The target is AdhR, from Lactobacillaceae.

Target sequence: MTIDGVAKKFNVTKDTLRYWERIGLLPPIQRNDSGYRDYTEHDMNWVFYIQALRNAGMSIEALIEFVTLYRQGNQTAAARKTLLVDQRQTLLDQ

Starting minibinder: SEVDDRELEELRRELYRELERKLEEARRNGASRDSIIAIGIASVAGALSELAEAAAHSDSSGASRSAALDEFFDAMMSLVRRFLD

A model of the two together, with the target as the first chain:
Amino acid sequence: MTIDGVAKKFNVTKDTLRYWERIGLLPPIQRNDSGYRDYTEHDMNWVFYIQALRNAGMSIEALIEFVTLYRQGNQTAAARKTLLVDQRQTLLDQ
Amino acid sequence: SEVDDRELEELRRELYRELERKLEEARRNGASRDSIIAIGIASVAGALSELAEAAAHSDSSGASRSAALDEFFDAMMSLVRRFLD
């Protein structure tokens, strides 16, 4: 899916999507034969998840920390859970 | 205690079905779109944490575990997104 398609689908700006890729919240997005970004289902799952956490009030710094911990795997499971449990409670209290 | 790859796969399937049941129950109870999203992202975070904790008792390589974790993440998120269509 093109960046325009993803931006429309998830109600985010193209600049936000480029920013999230640049700061490491999104993986590097593959390019098609014409050199344009081509978002896979995996990429769109991350866009959805990041947007949902942002909408729940998670700061960019906390999101970077979570993604870093996710990539480190088992050693950081408790820290990832604590970060997200607090956000889950805030969201459900709405 | 020691956990093998088969037990981890069974745990992933159980966690997936638990999310599916939670989302079906929430929809049946008239949950808003925002509530479905909140249930989804919180359940995914809990599931990823539970899997990581179980995998810590395994001698499997980090690369193999990372690939399986990404596939599970995609399955869970695709499930949540289907409930929002």

All structures and binding effects described here came from computation rather than experiment.

The first step combined Leu48→Ala, Asp74→Glu and Ser78→Ala in the binder, and ranked far lower than the starting design. Asp74, on helix 3, had hydrogen-bonded to the target's His42 and Asn45, while Leu48 and Ser78 only grazed AdhR. Glutamate keeps the charge but reaches farther, which may have spoiled those bonds. The variant could not be placed reliably on the target, however, and the mutations were not tested separately.

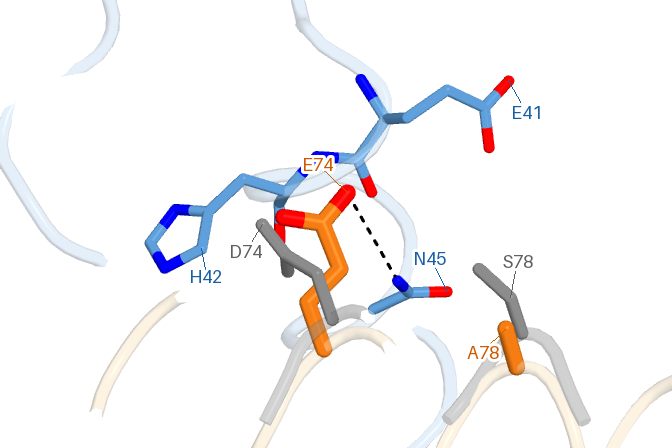
Asp74→Glu and Ser78→Ala near Glu41, His42 and Asn45, with old side chains in gray, new ones in orange and target residues in blue. Throughout, dashed lines are the polar contacts of just the one model drawn; some don't hold up in repeat predictions, and the text doesn't count them.

Ala52→Tyr, Asp70→Glu and Val80→Lys together were predicted to bind much worse. The original residues had met the target's Ala77, His42 and Tyr70, and Phe48, respectively. A bulky ring in place of a methyl group, a longer acid, or a charge beside an aromatic ring could each have been disruptive. No dependable complex emerged to tell them apart.

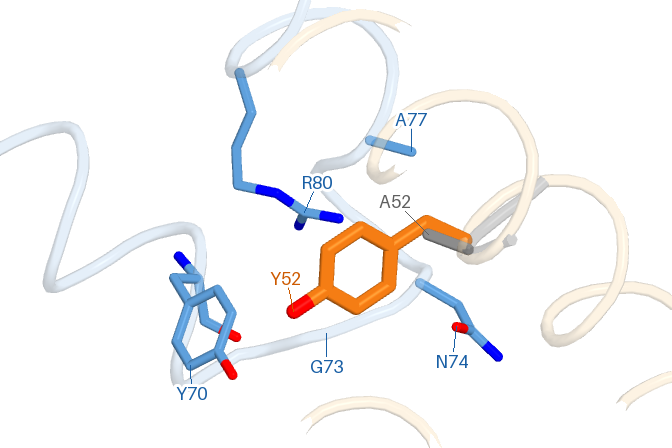
Ala52→Tyr overlaid on the earlier pose, near the target's Tyr70, Asn74, Ala77 and Arg80.

Next came Asp74→Arg alone, which ranked far lower. The short acid that had hydrogen-bonded to the target's His42 and Asn45 became a long, positive side chain, and the binding mode became uncertain. Arginine donates hydrogen bonds where aspartate accepts them, so both length and chemistry probably suited this spot poorly.

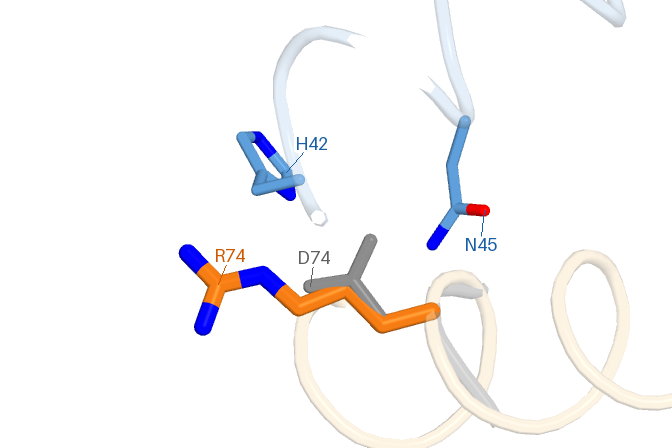
Asp74→Arg overlaid on the earlier pose, beside the target's His42 and Asn45.

With Ile41→Thr, Phe73→Val and Asp74→Ala, predicted binding was much worse. Ile41, on helix 2, had rested against the target's Tyr49, Ala52, Leu53 and Leu91, and Phe73 against its Asn45, Trp46 and Tyr49. The step trimmed both hydrophobic residues and removed the carboxylate of Asp74. It gave no trustworthy pose, and no single mutation could be blamed.

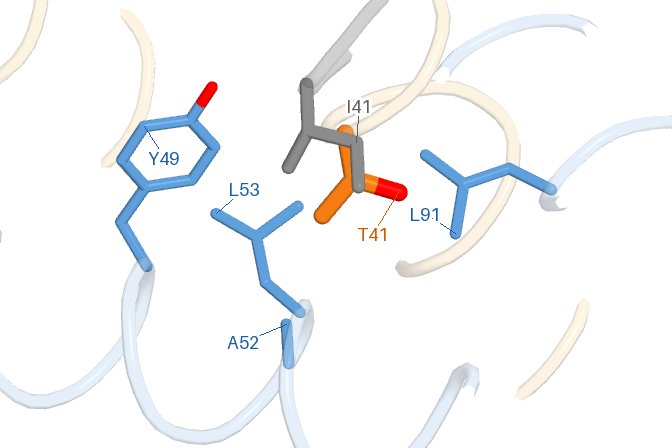
Ile41→Thr among the target's Tyr49, Ala52, Leu53 and Leu91.

Val80→Thr ranked far higher and became the working design. Threonine has nearly the shape of valine, with a hydroxyl replacing a methyl, and it lay against the target's Phe48 just as valine had. On helix 2, Ala45 lost contact with the target's Leu84, and Ser49 with its Lys81. These changes suggest a small readjustment of the interface but do not explain so large a gain.

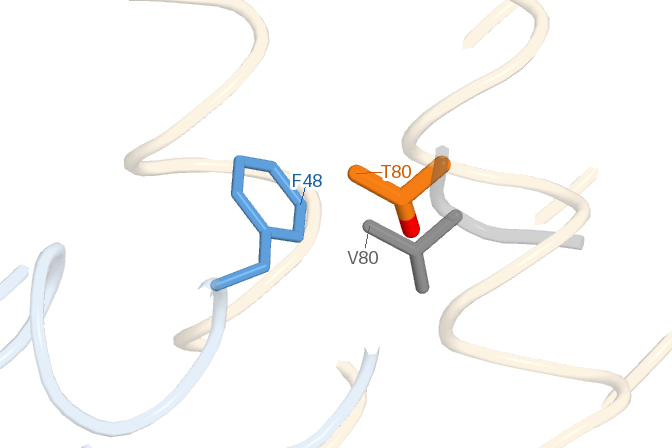
Val80→Thr beside the target's Phe48.

The step to Ala42→Met was predicted to make binding much worse. The alanine had sat against the target's Arg88, Leu91 and Leu92. Methionine might seem a good partner for leucines, but the variant found no convincing position on AdhR. The helices probably approached too closely here to admit a long side chain.

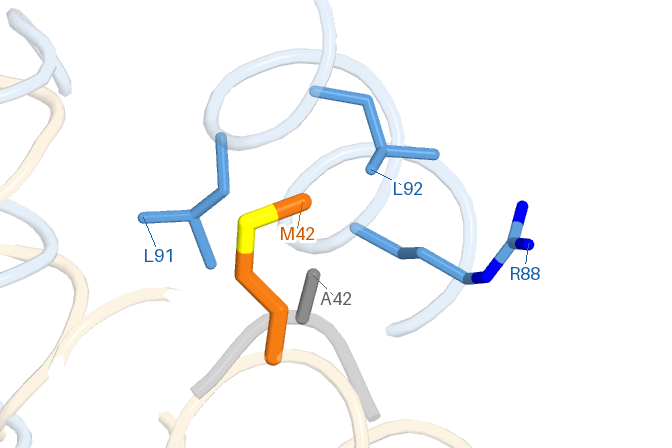
Ala42→Met overlaid on the earlier pose, near the target's Arg88, Leu91 and Leu92.

Ser49→Met also ranked far below the working design. Serine had touched the target's Leu84, and methionine extended that contact to Lys81 and Val85. Farther along the same binder helix, though, Ala42 left the target's Leu91 and Leu92, and Ile41 left its Phe48. The added bulk may have levered helix 2 away, gaining local contact at the expense of the overall fit.

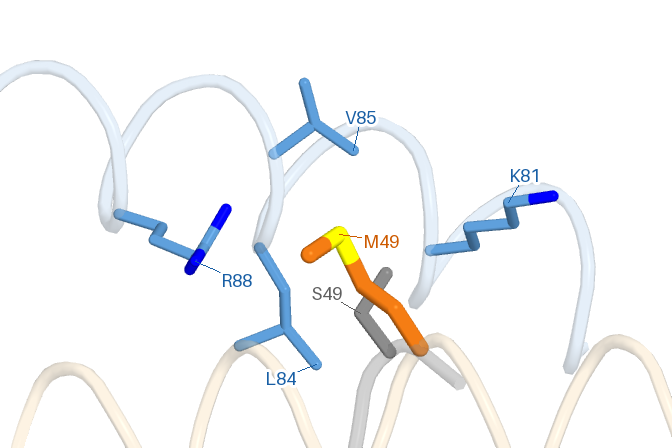
Ser49→Met near the target's Lys81, Leu84, Val85 and Arg88.

Ala42→Asp, Leu48→Arg and Arg81→Tyr, made together, ranked far lower. Ala42 and Leu48 had both touched target leucines, so these mutations brought charges to greasy surfaces. Arg81 had formed a salt bridge with the target's Glu41, hydrogen-bonded to Asn45 and leaned on Phe48, and tyrosine cannot supply that salt bridge. Any of these could have mattered, as the variant's placement was unresolved.

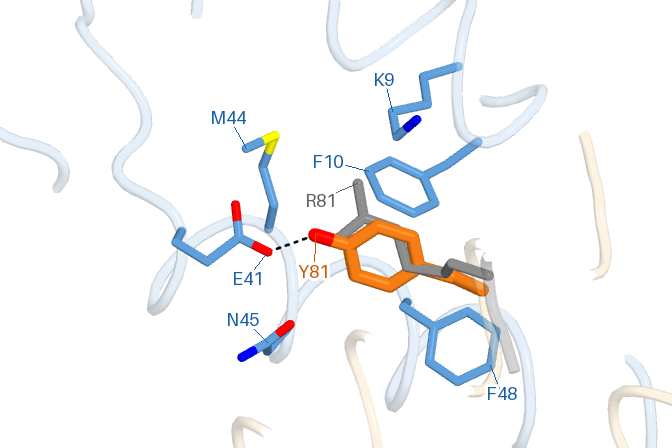
Arg81→Tyr near the target's Lys9, Glu41, Asn45 and Phe48.

Asp74→Val on its own was predicted to bind much worse. Valine is compact, but its side chain cannot hydrogen-bond to the target's His42 and Asn45, and no reliable complex formed in the model. Together with the arginine result, this suggested that the site needed a short polar acceptor, and that small size alone was insufficient.

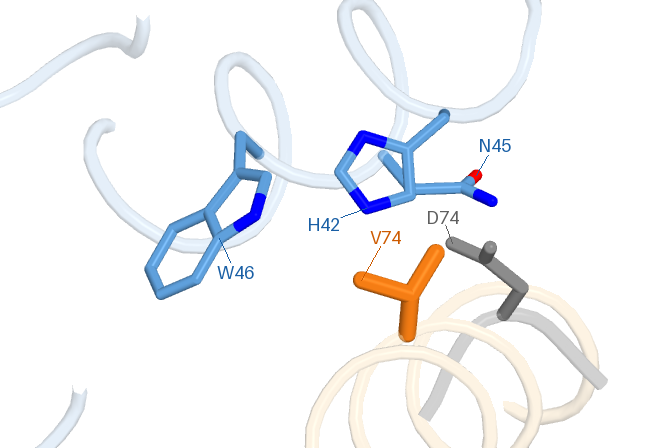
Asp74→Val beside the target's His42, Asn45 and Trp46.

The combination of Ala45→Val, Arg65→Lys and Asp70→Asn ranked far lower. Asn70 preserved the contact with the target's His42 and the hydrogen bond to Tyr70, whereas Lys65 lost arginine's hydrogen bond to the target's Asn74 and only brushed it. Val45 met the target's Leu84 instead of Arg88, while the binder's Leu48 and Ser49 both lost that leucine. Crowding by valine and the missing bond were both plausible costs.

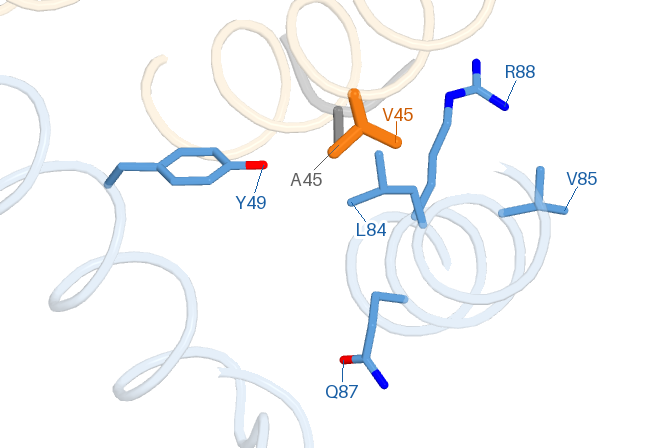
Ala45→Val near the target's Tyr49, Leu84, Gln87 and Arg88.

Predicted binding was again much worse with Gly46→Ser, Glu53→Leu and Asp70→Ser. Gly46 had made only glancing contact with the target's Arg88, but Glu53 had formed a salt bridge with its Lys81, and Asp70 a hydrogen bond with its Tyr70. Leucine cannot pair with a charge, and serine may have been too short to reach the tyrosine. Without a credible pose, these remained guesses.

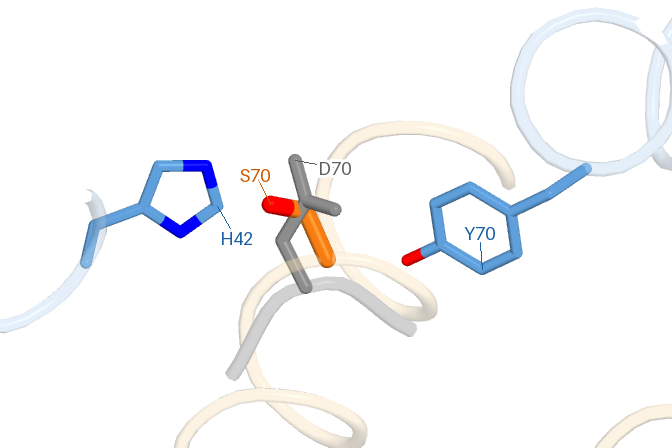
Asp70→Ser beside the target's His42 and Tyr70.

Ile41→Ala, Ser64→Glu and Met77→Val ranked higher, and all three joined Thr80 in the working design. Ala41 kept the target's Tyr49 and Leu91 but gave up Phe48, Ala52 and Leu53. Val77 kept the target's Asn45 and Phe48 but lost Tyr49, and position 64 had no consistent contact before or after. Meanwhile, the binder's Ala45 reached the target's Gln87, and the binder's Ala52 reached Lys81. Smaller side chains may have let the helices settle more closely, though the gain belonged to the set as a whole.

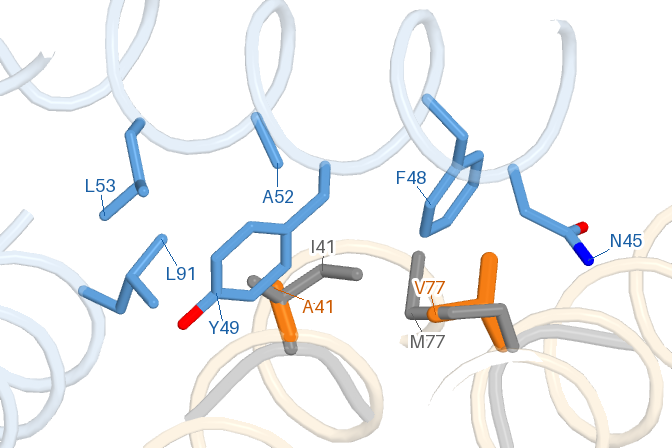
Ile41→Ala and Met77→Val near the target's Asn45, Phe48, Tyr49 and Leu91.

Ala42→Tyr ranked far lower than this new working design. Tyrosine lay along the target's Arg88 and hydrogen-bonded to it, but abandoned alanine's contacts with Leu91 and Leu92. The neighbouring Ala41 also lost the target's Leu91, and Ala45 lost its Gln87 and Arg88. As with methionine, the side chain seemed too large, and the new hydrogen bond did not compensate.

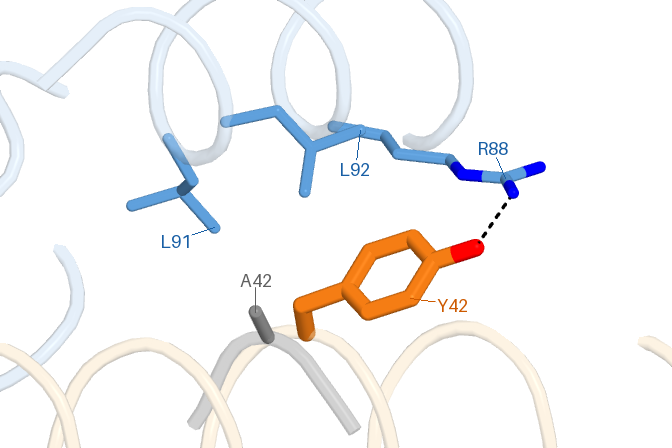
Ala42→Tyr near the target's Arg88, Leu91 and Leu92.

The Arg81→Asn variant was predicted to bind much worse. Asparagine lost the salt bridge to the target's Glu41 and the hydrogen bond to Asn45, and scarcely reached Phe48. The binder's Ser78 lost its own bond to Asn45 as well. Arginine had sat near the like-charged Lys9 of the target, but its reach and charge pairing apparently outweighed that repulsion.

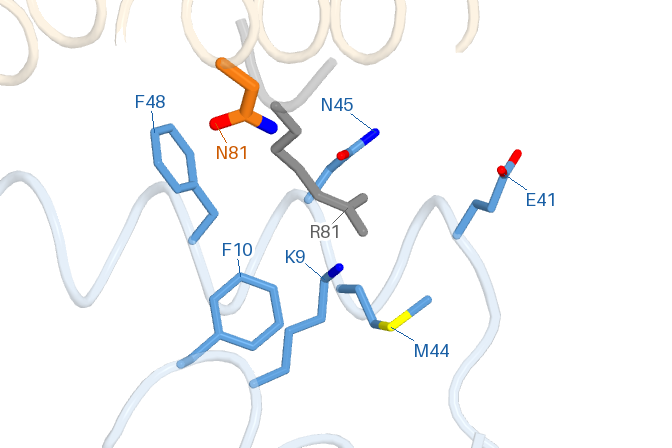
Arg81→Asn near the target's Lys9, Glu41, Asn45 and Phe48.

Ser66→Leu ranked lower, though less steeply. Serine had only skimmed Gly73 in a target loop, whereas leucine lay against the target's Tyr70 and Arg71. Over on helix 2, Ala45 lost the target's Gln87 and Arg88, and Ala52 lost its Lys81. The new contact at the edge may have tilted the binder out of a better fit.

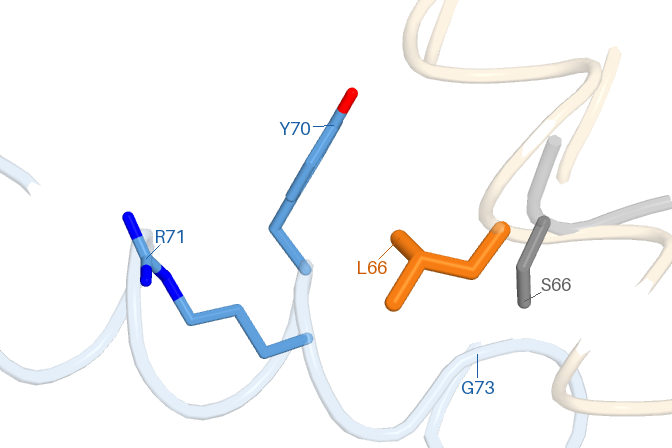
Ser66→Leu near the target's Tyr70, Arg71 and Gly73.

Val44→Ile, Gly46→Ala and Leu69→Ser were together predicted to bind much worse. Ile44 still touched the target's Tyr49, and Ala46 made no lasting contact. At position 69, leucine's hydrophobic contact with the target's Tyr70 gave way to a hydrogen bond involving the backbone. Helix 2 also lost contacts with the target's Leu84, Gln87 and Leu91. Either its extra bulk or the loss of leucine could have been responsible.

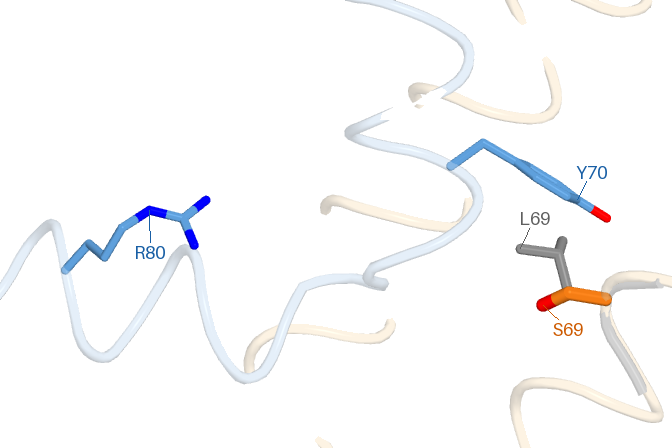
Leu69→Ser near the target's Tyr70 and Arg80.

Ala41→Phe ranked far lower. Where alanine had met the target's Tyr49 and Leu91, phenylalanine also reached Leu53, Leu84 and Gln87, but the whole binder shifted. Its Ile37 came off the target's Phe48, and its Ala42 came off Leu91 and Leu92. The ring probably acted as a wedge at a site that had accommodated isoleucine and alanine.

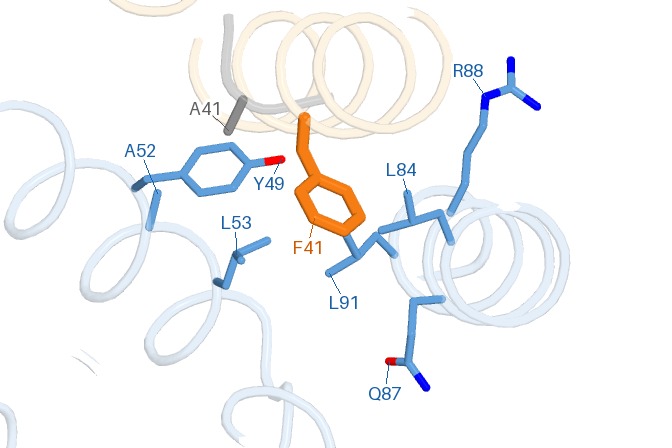
Ala41→Phe among the target's Tyr49, Leu53, Leu84, Gln87 and Leu91.

For Ala38→Glu, Asp74→Glu and Arg81→Gln, the prediction was much worse binding. Ala38 had been only at the fringe of the target's Leu91 and Gln94, but the other mutations altered both residues that flanked the target's Asn45 with salt-bridge or His42 contacts. Lengthening the acid and removing the positive charge probably disturbed that polar network, although the pose was too uncertain to show it.

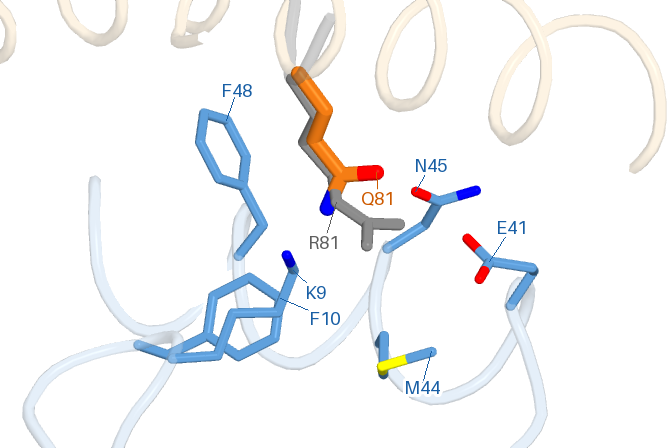
Arg81→Gln overlaid on the earlier pose, near the target's Lys9, Glu41, Asn45 and Phe48.

The best design overall therefore carried Ile41→Ala, Ser64→Glu, Met77→Val and Val80→Thr. It ranked far higher than the start, and its interface was modelled with confidence.

Final sequence: SEVDDRELEELRRELYRELERKLEEARRNGASRDSIIAIGAASVAGALSELAEAAAHSDSSGAERSAALDEFFDAMVSLTRRFLD

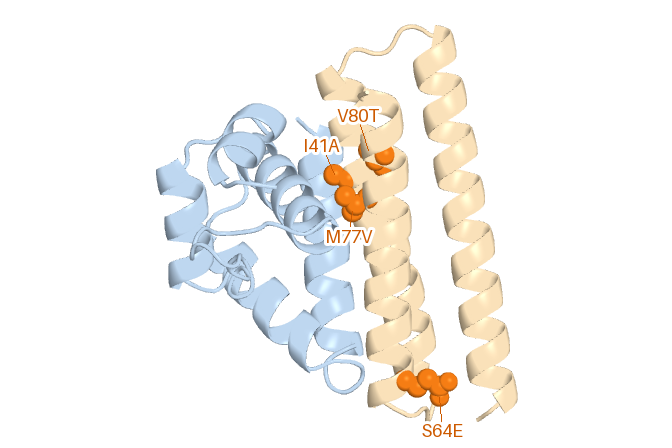
The final complex, with AdhR in pale blue, the binder in pale orange and the side chains that differ from the start as orange spheres.

For AdhR, the predictions favored a polar anchor on the binder's helix 3: a short acid, Asp74, for the target's His42 and Asn45, and a long cation, Arg81, for its Glu41, Asn45 and Phe48. Single mutations supported both choices, as well as threonine over valine at position 80. In the final model, the binder's Ile37, Val77, Thr80 and Leu84 surrounded the target's Phe48, Phe73 and Val44 covered Tyr49, Leu69 and Asp70 engaged Tyr70, and Glu53 paired with Lys81. Most of those roles rested on modelled contacts or combined mutations, so they were less certain.

Along helix 2, the predictions favored small side chains facing the target's stretch from Leu84 to Leu92, with alanine at 41, 42 and 45 and serine at 49. They disfavored stripping the polar anchor and adding bulk at binder positions 41, 42, 49 or 66, where larger residues repeatedly gained local contacts while losing others across the interface.